The starting design is a 64-residue minibinder that lays two helices against its target, a fibronectin type-III domain-containing protein from Euteleosteomorpha.

Target: IGPGLTNITISIECLILHSTAVPTAPPQSVTIQSSTATQLDVTWSPPPLDSQNGDIQGYKIYFWEFQLQNETERLRTMFLPELGVKIKNLTGYTTYMISVAAFNAAGDGPRSPPTRGRTQQAGKGHA

Starting binder: GIDFSGWSRAKLRKAKRKYQKRYKAVKKKMKKKEKKGKSASKKDMAEFRFLNDALDDIIMLLMQ

Structure prediction before any mutation:
Amino acid sequence: IGPGLTNITISIECLILHSTAVPTAPPQSVTIQSSTATQLDVTWSPPPLDSQNGDIQGYKIYFWEFQLQNETERLRTMFLPELGVKIKNLTGYTTYMISVAAFNAAGDGPRSPPTRGRTQQAGKGHA
Amino acid sequence: GIDFSGWSRAKLRKAKRKYQKRYKAVKKKMKKKEKKGKSASKKDMAEFRFLNDALDDIIMLLMQ
């Protein structure tokens, strides 16, 4: 911009590059195990190291009933070292969609592609 | 089940709204029995399974 900006510009660009980057890729290998009629067990891997853009602090797990789409979306937040969550109090024989985003000090990265999981059938094994 | 292939998008959206309403109703009925410590009836379980499968198909078609 004006005279004398060469050193200031380099410093400003360096600060901008270090201070504002959210993760640029989602968590990987999002996997759902149907453990009971009321619970799904979700696990994932961190985003690729070159996409984290700082230390990952945790993950946001979004889930909703497929049949009701986003109107039932709920959120769980997990912090390091957690790479999984047990989502409880679910309805049986119900398809849920799950998406995970990593966050660092700058904010949230992108959500993973939604993954489908179905809870087991309620009451089927009861004698 | 019902084959929804070939249905118009308008017809699919109308069916989705109708089935979602029934889905919420049967869930509420089943939850009420659960609070009383009882199992859902075979009729309600069959309705719930039908609605789950129908809505899966309809929503997948609408996402195309």

All structures and effects on binding here are computational calls from a prediction model, not measurements.

The binder's first helix runs along the target's Glu65, Gln67, Leu68, Gln69 and Glu71. Its second helix meets the target's Phe66, Gln67 and Tyr93 and forms salt bridges with Arg116 and Arg118. Each mutant is built on the best design so far, called the parent, and compared with it. Changes are always in the binder.

Ser39Arg lengthens a loop serine that has no lasting contact with the target. Carrying it, the binder probably binds about as well as the parent. The arginine only grazes the target's Lys124, Gly125 and His126, perhaps too lightly to matter, and is not kept.

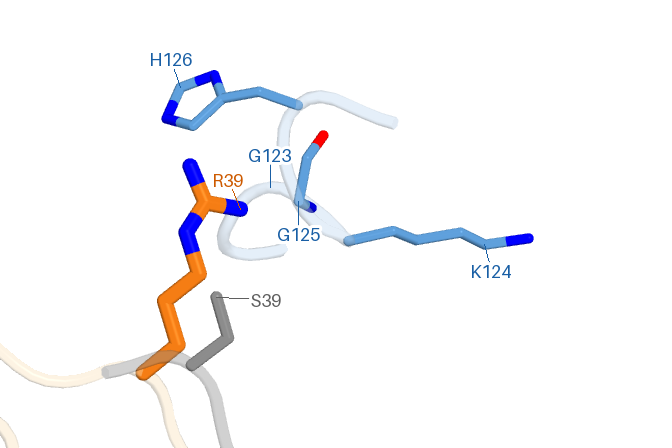
Ser39Arg, with the old side chain in gray, the new one in orange and the target's Gly123, Lys124, Gly125 and His126 in blue. Only one of the repeated predictions is pictured each time, with dashes for its possible hydrogen bonds; the text follows the consensus of the predictions, so the two can differ.

Lys24Ile replaces a first-helix lysine that rests on the target's Leu68 and forms a salt bridge with its Glu71. The change is predicted to leave binding much as it is, so lysine stays. Isoleucine gives up the salt bridge but still meets Leu68, suggesting that the charge pair is dispensable.

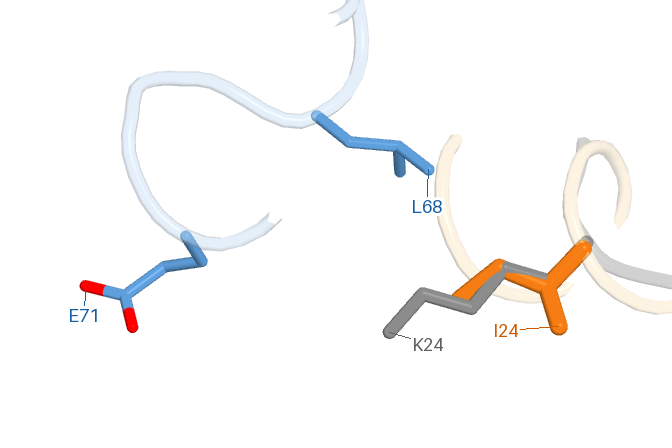
Lys24Ile beside the target's Leu68 and Glu71.

Lys24Phe swaps the same lysine, next to the target's Leu68 and Glu71, for an aromatic ring. Predicted binding drops, and the mutant cannot be placed reliably on the target. Since isoleucine loses the charge without harm, the ring's bulk or shape is the likelier problem.

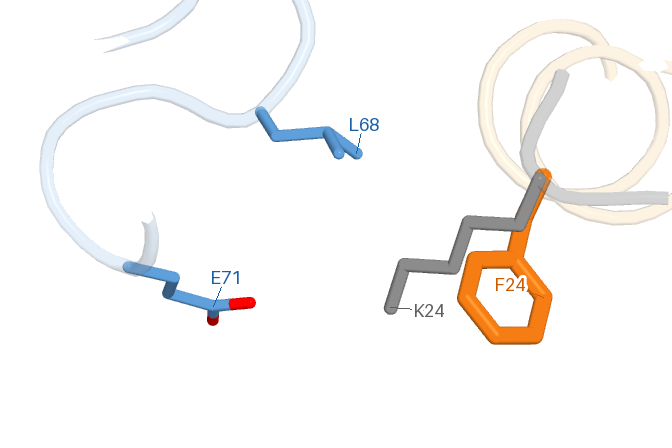
Lys24Phe beside the target's Leu68 and Glu71.

Earlier in that helix, Lys16Thr shortens a residue that hydrogen-bonds to the target's Gln69. This one is probably a looser binder than the parent. Its placement is uncertain, but threonine may be too short to reach Gln69, and its branching close to the backbone suits helices less well.

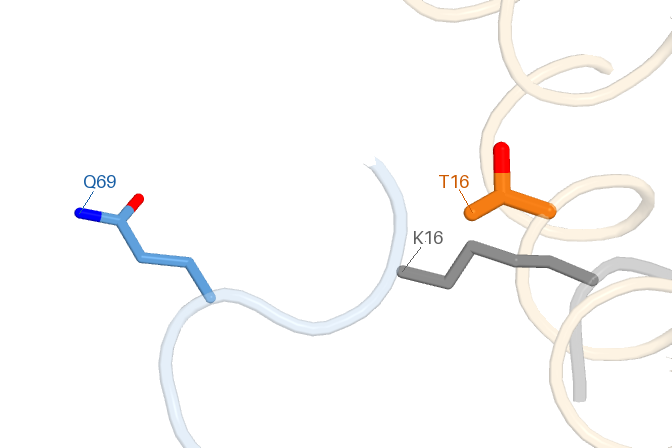
Lys16Thr with the target's Gln69.

Gln20His alters a first-helix glutamine that hydrogen-bonds to the backbone of the target's Gln67 and leans on its Leu68. The mutant's affinity is estimated to be lower than the parent's. No dependable arrangement emerges, though a plausible reason is that a rigid histidine ring cannot position a hydrogen bond as the flexible glutamine does.

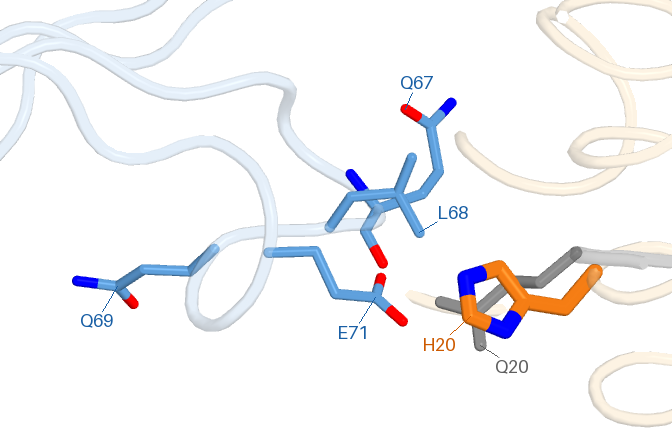
Gln20His among the target's Gln67, Leu68, Gln69 and Glu71.

Tyr23Val removes a first-helix ring that lies against the target's Gln67 and Leu68 and hydrogen-bonds to its Glu65. Adding this change should make little difference to binding, and the parent stands. Valine just brushes Leu68, while the binder's Asn52 loses a hydrogen bond to target Gln67 and its Ile59 leaves target Gln69. The contacts do not explain why these losses cost so little.

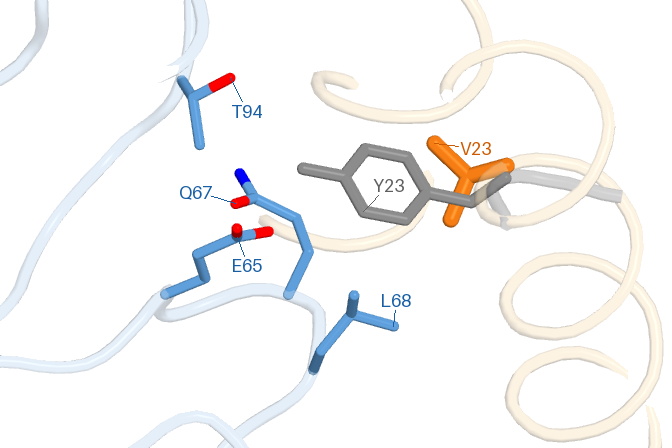
Tyr23Val with the target's Glu65, Gln67, Leu68 and Thr94.

Arg49Leu/Asn52Leu/Ile59Tyr reworks the second helix. In the parent, Arg49 rests on the target's Tyr93, Asn52 hydrogen-bonds to the target's Gln67 and the backbone of Tyr93, and Ile59 sits against the target's Phe66, Gln67 and Gln69. With these changes, the binder is probably far weaker than the parent, and it has no trustworthy position on the target. Larger side chains at 52 or 59 may crowd the interface, but no single change can be blamed.

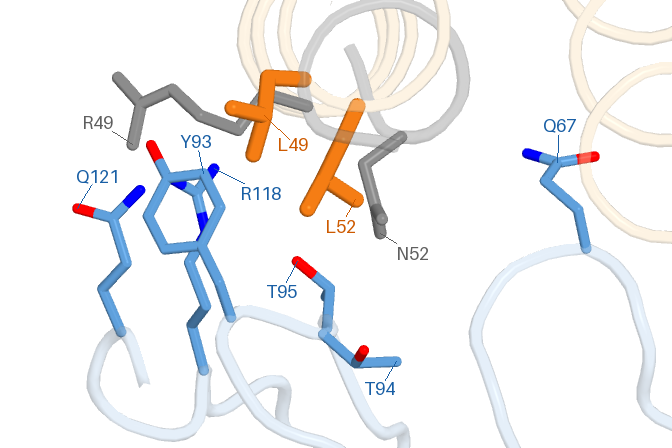
Asn52Leu and Arg49Leu with target residues including Gln67, Tyr93, Arg118 and Gln121.

Arg49Gln/Asn52Ala/Met60Phe again replaces the residues facing the target's Tyr93 and Gln67, along with a methionine that touches its Phe66. Against the parent, the trio is predicted to leave binding about unchanged, and it is not carried forward. The binder's Gln49 lies against Tyr93 and hydrogen-bonds to it, Ala52 holds Gln67 through packing and a backbone hydrogen bond, and Phe60 finds no consistent partner. The changes could each be neutral, or gains and losses could cancel.

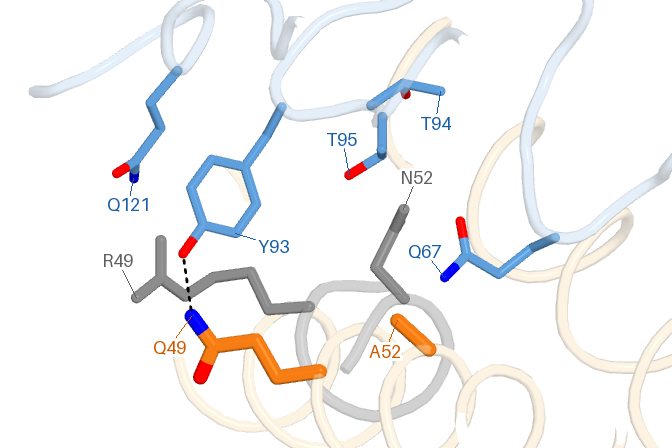
Asn52Ala and Arg49Gln with target residues including Gln67, Tyr93 and Gln121.

Phe48Tyr adds a hydroxyl to a second-helix ring that contacts the target's Tyr93. Computed binding stays level, so phenylalanine remains. The new ring instead meets the target's Thr91 and hydrogen-bonds to its Thr94, while the binder's Ile59 loses touch with target Gln69. This looks like an even trade.

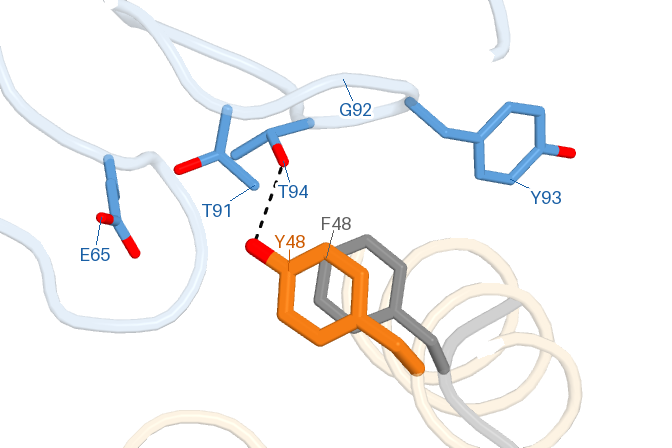
Phe48Tyr near the target's Glu65, Thr91, Gly92, Tyr93 and Thr94.

Arg49Tyr puts an aromatic residue in place of the arginine lying on the target's Tyr93. The mutant's binding is probably indistinguishable from the parent's, and it is set aside. Tyrosine keeps that contact and also reaches the target's Gln121, so the positive charge seems unnecessary here.

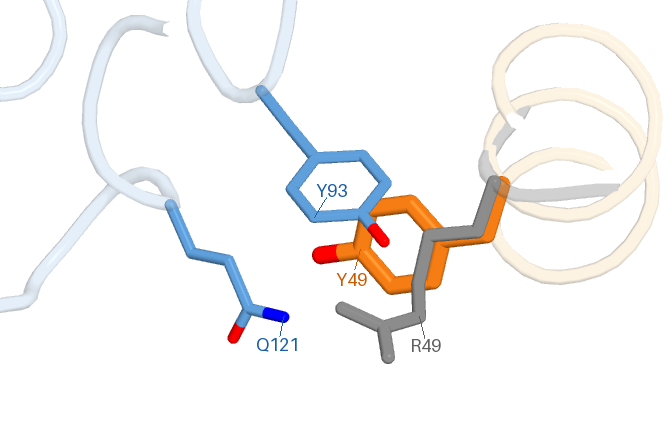
Arg49Tyr beside the target's Tyr93 and Gln121.

Asp56Glu extends a second-helix acid that touches the target's Phe66 and forms a salt bridge with its Arg116. Affinity is estimated to be higher than the parent's, and this mutant becomes the new parent. Glutamate keeps both contacts and adds a salt bridge to the target's Arg118. The extra methylene probably lets the negative charge approach this basic patch more comfortably.

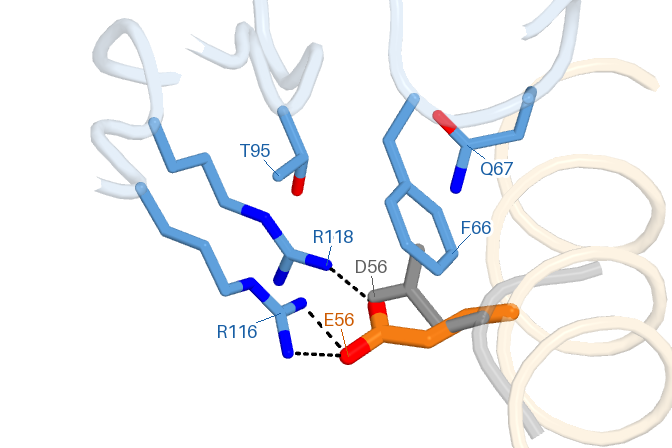
Asp56Glu with target residues including Phe66, Arg116 and Arg118.

Asn52Ala now comes alone, trimming a residue that nestles against the target's Gln67 and Tyr93 and hydrogen-bonds to both. Adding it should make binding tighter, and it joins Asp56Glu in the parent. Alanine loses the side-chain hydrogen bonds, yet still touches both residues and keeps the backbone bond to Gln67. It may help by favoring the helix and sparing the cost of burying a polar amide. Its earlier appearance brought no gain, but that was with other changes and with aspartate at 56.

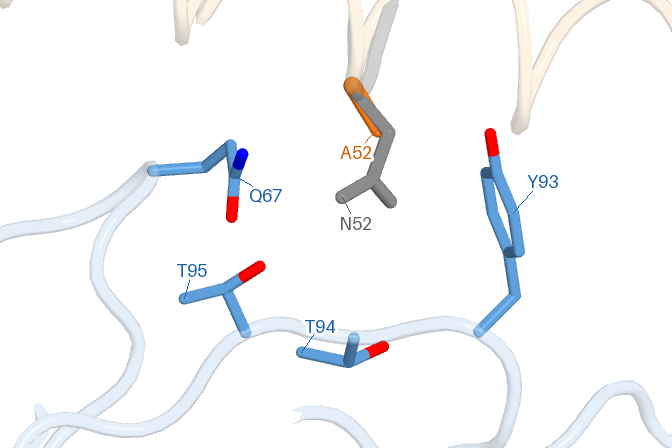
Asn52Ala with the target's Gln67, Tyr93, Thr94 and Thr95.

Arg49Met exchanges the arginine on the target's Tyr93 for a flexible, uncharged chain. Carrying it, the binder probably binds no differently, so arginine stays. Like tyrosine before it, methionine contacts the target's Tyr93 and Gln121, which suggests that various long side chains can serve here.

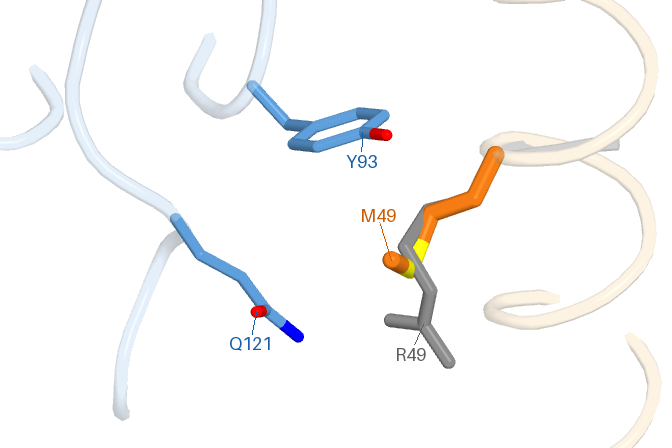
Arg49Met beside the target's Tyr93 and Gln121.

Glu56Asn replaces the glutamate, which in the current parent touches the target's Phe66 and pairs with Arg116, though no longer with Arg118. The change is predicted to leave a far poorer binder, with no reliable placement on the target. Asparagine is about as short as aspartate and also lacks the charge, so both reach and charge appear to matter.

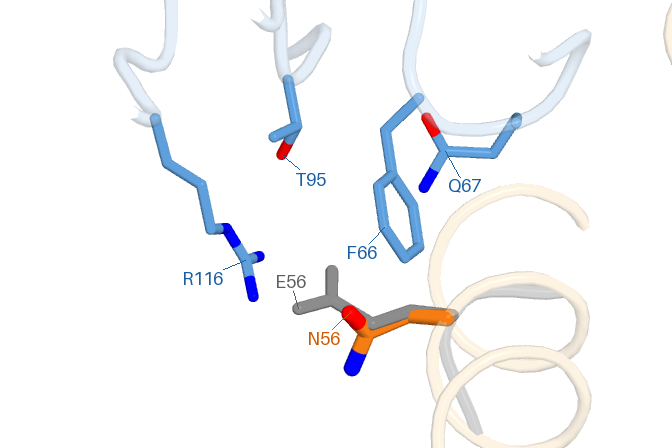
Glu56Asn laid onto the parent's pose, with the target's Phe66, Gln67, Thr95 and Arg116.

Ile59Thr puts a smaller, polar residue where isoleucine meets the target's Phe66, Gln67 and Gln69. Modelled binding drops sharply. Threonine retains only Phe66, and the losses spread: the binder's Lys16 loses its hydrogen bond to target Gln69, its Tyr23 comes off target Gln67, and its Ala52 loses the backbone bond there. A new hydrogen bond from binder Glu56 to target Thr95 does not compensate. Isoleucine's nonpolar bulk may help seat both helices.

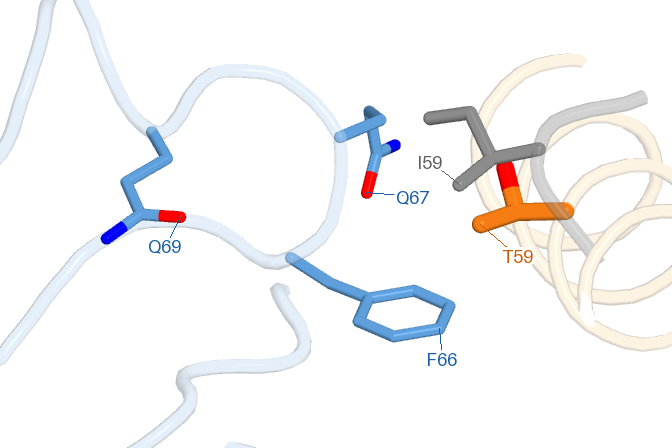
Ile59Thr against the target's Phe66, Gln67 and Gln69.

Ser39Arg/Phe48Asn/Leu55Ile combines the loop change with two in the second helix. In the parent, Ser39 has no regular partner, Phe48 now rests on the target's Thr91, and Leu55 touches the target's Gln67. This mutant is probably tighter than the parent, and all three changes are kept.

The binder shifts on the target. Its Arg39 meets target Gly123, its Asn48 skims target Tyr93, and its Ile55 stays on target Gln67. The binder's Tyr23 and Lys27 both release the target's Glu65, and Lys27 also leaves Thr91 to hydrogen-bond with the target's Thr94 and the backbone of Gly92 and Tyr93. A smaller residue at 48 may make room for this, but the credit belongs to the set, since only Ser39Arg has been tried alone, with little effect on an earlier parent.

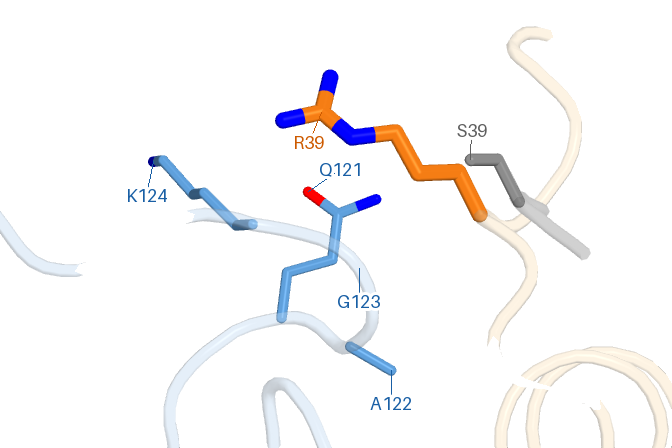
Ser39Arg, with the earlier binder laid onto the mutant's pose, beside the target's Gln121, Ala122, Gly123 and Lys124.

The best design overall is Ser39Arg/Phe48Asn/Asn52Ala/Leu55Ile/Asp56Glu. It is predicted to bind far better than the starting design, and its interface is modelled with confidence.

Final binder: GIDFSGWSRAKLRKAKRKYQKRYKAVKKKMKKKEKKGKRASKKDMAENRFLADAIEDIIMLLMQ

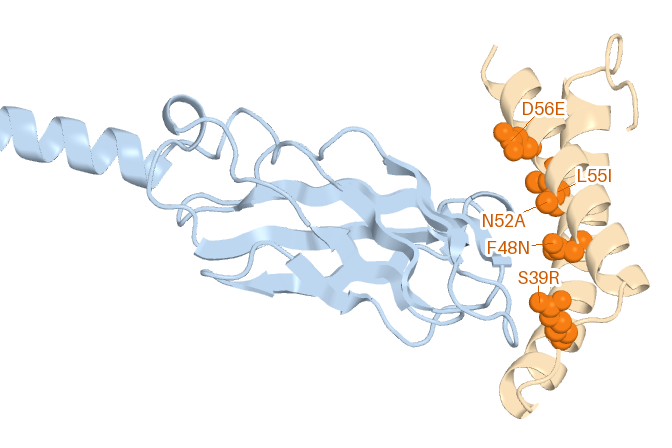
The final complex, with the target in pale blue, the binder in pale orange and side chains that differ from the start as orange spheres.

The predictions favor a binder that closes around the target's Phe66 to Gln69 while reaching its Arg116. On the binder's second helix, that means a small alanine at 52, a long acidic glutamate at 56 and a nonpolar isoleucine at 59. On the first, they favor Lys16 and Gln20 as hydrogen-bonding partners, and lysine or isoleucine at 24 against the target's Leu68. The binder's Arg39, Asn48 and Ile55 are favored as a group, in a pose where its Lys27 bonds to the target's Gly92 to Thr94.

Binder positions 23 and 49 look more forgiving, and extra contacts from 49 bring no predicted gain. The changes to avoid are threonine at 16, histidine at 20, phenylalanine at 24 and, above all, the Arg49Leu/Asn52Leu/Ile59Tyr combination, a short neutral residue at 56 or a small polar one at 59.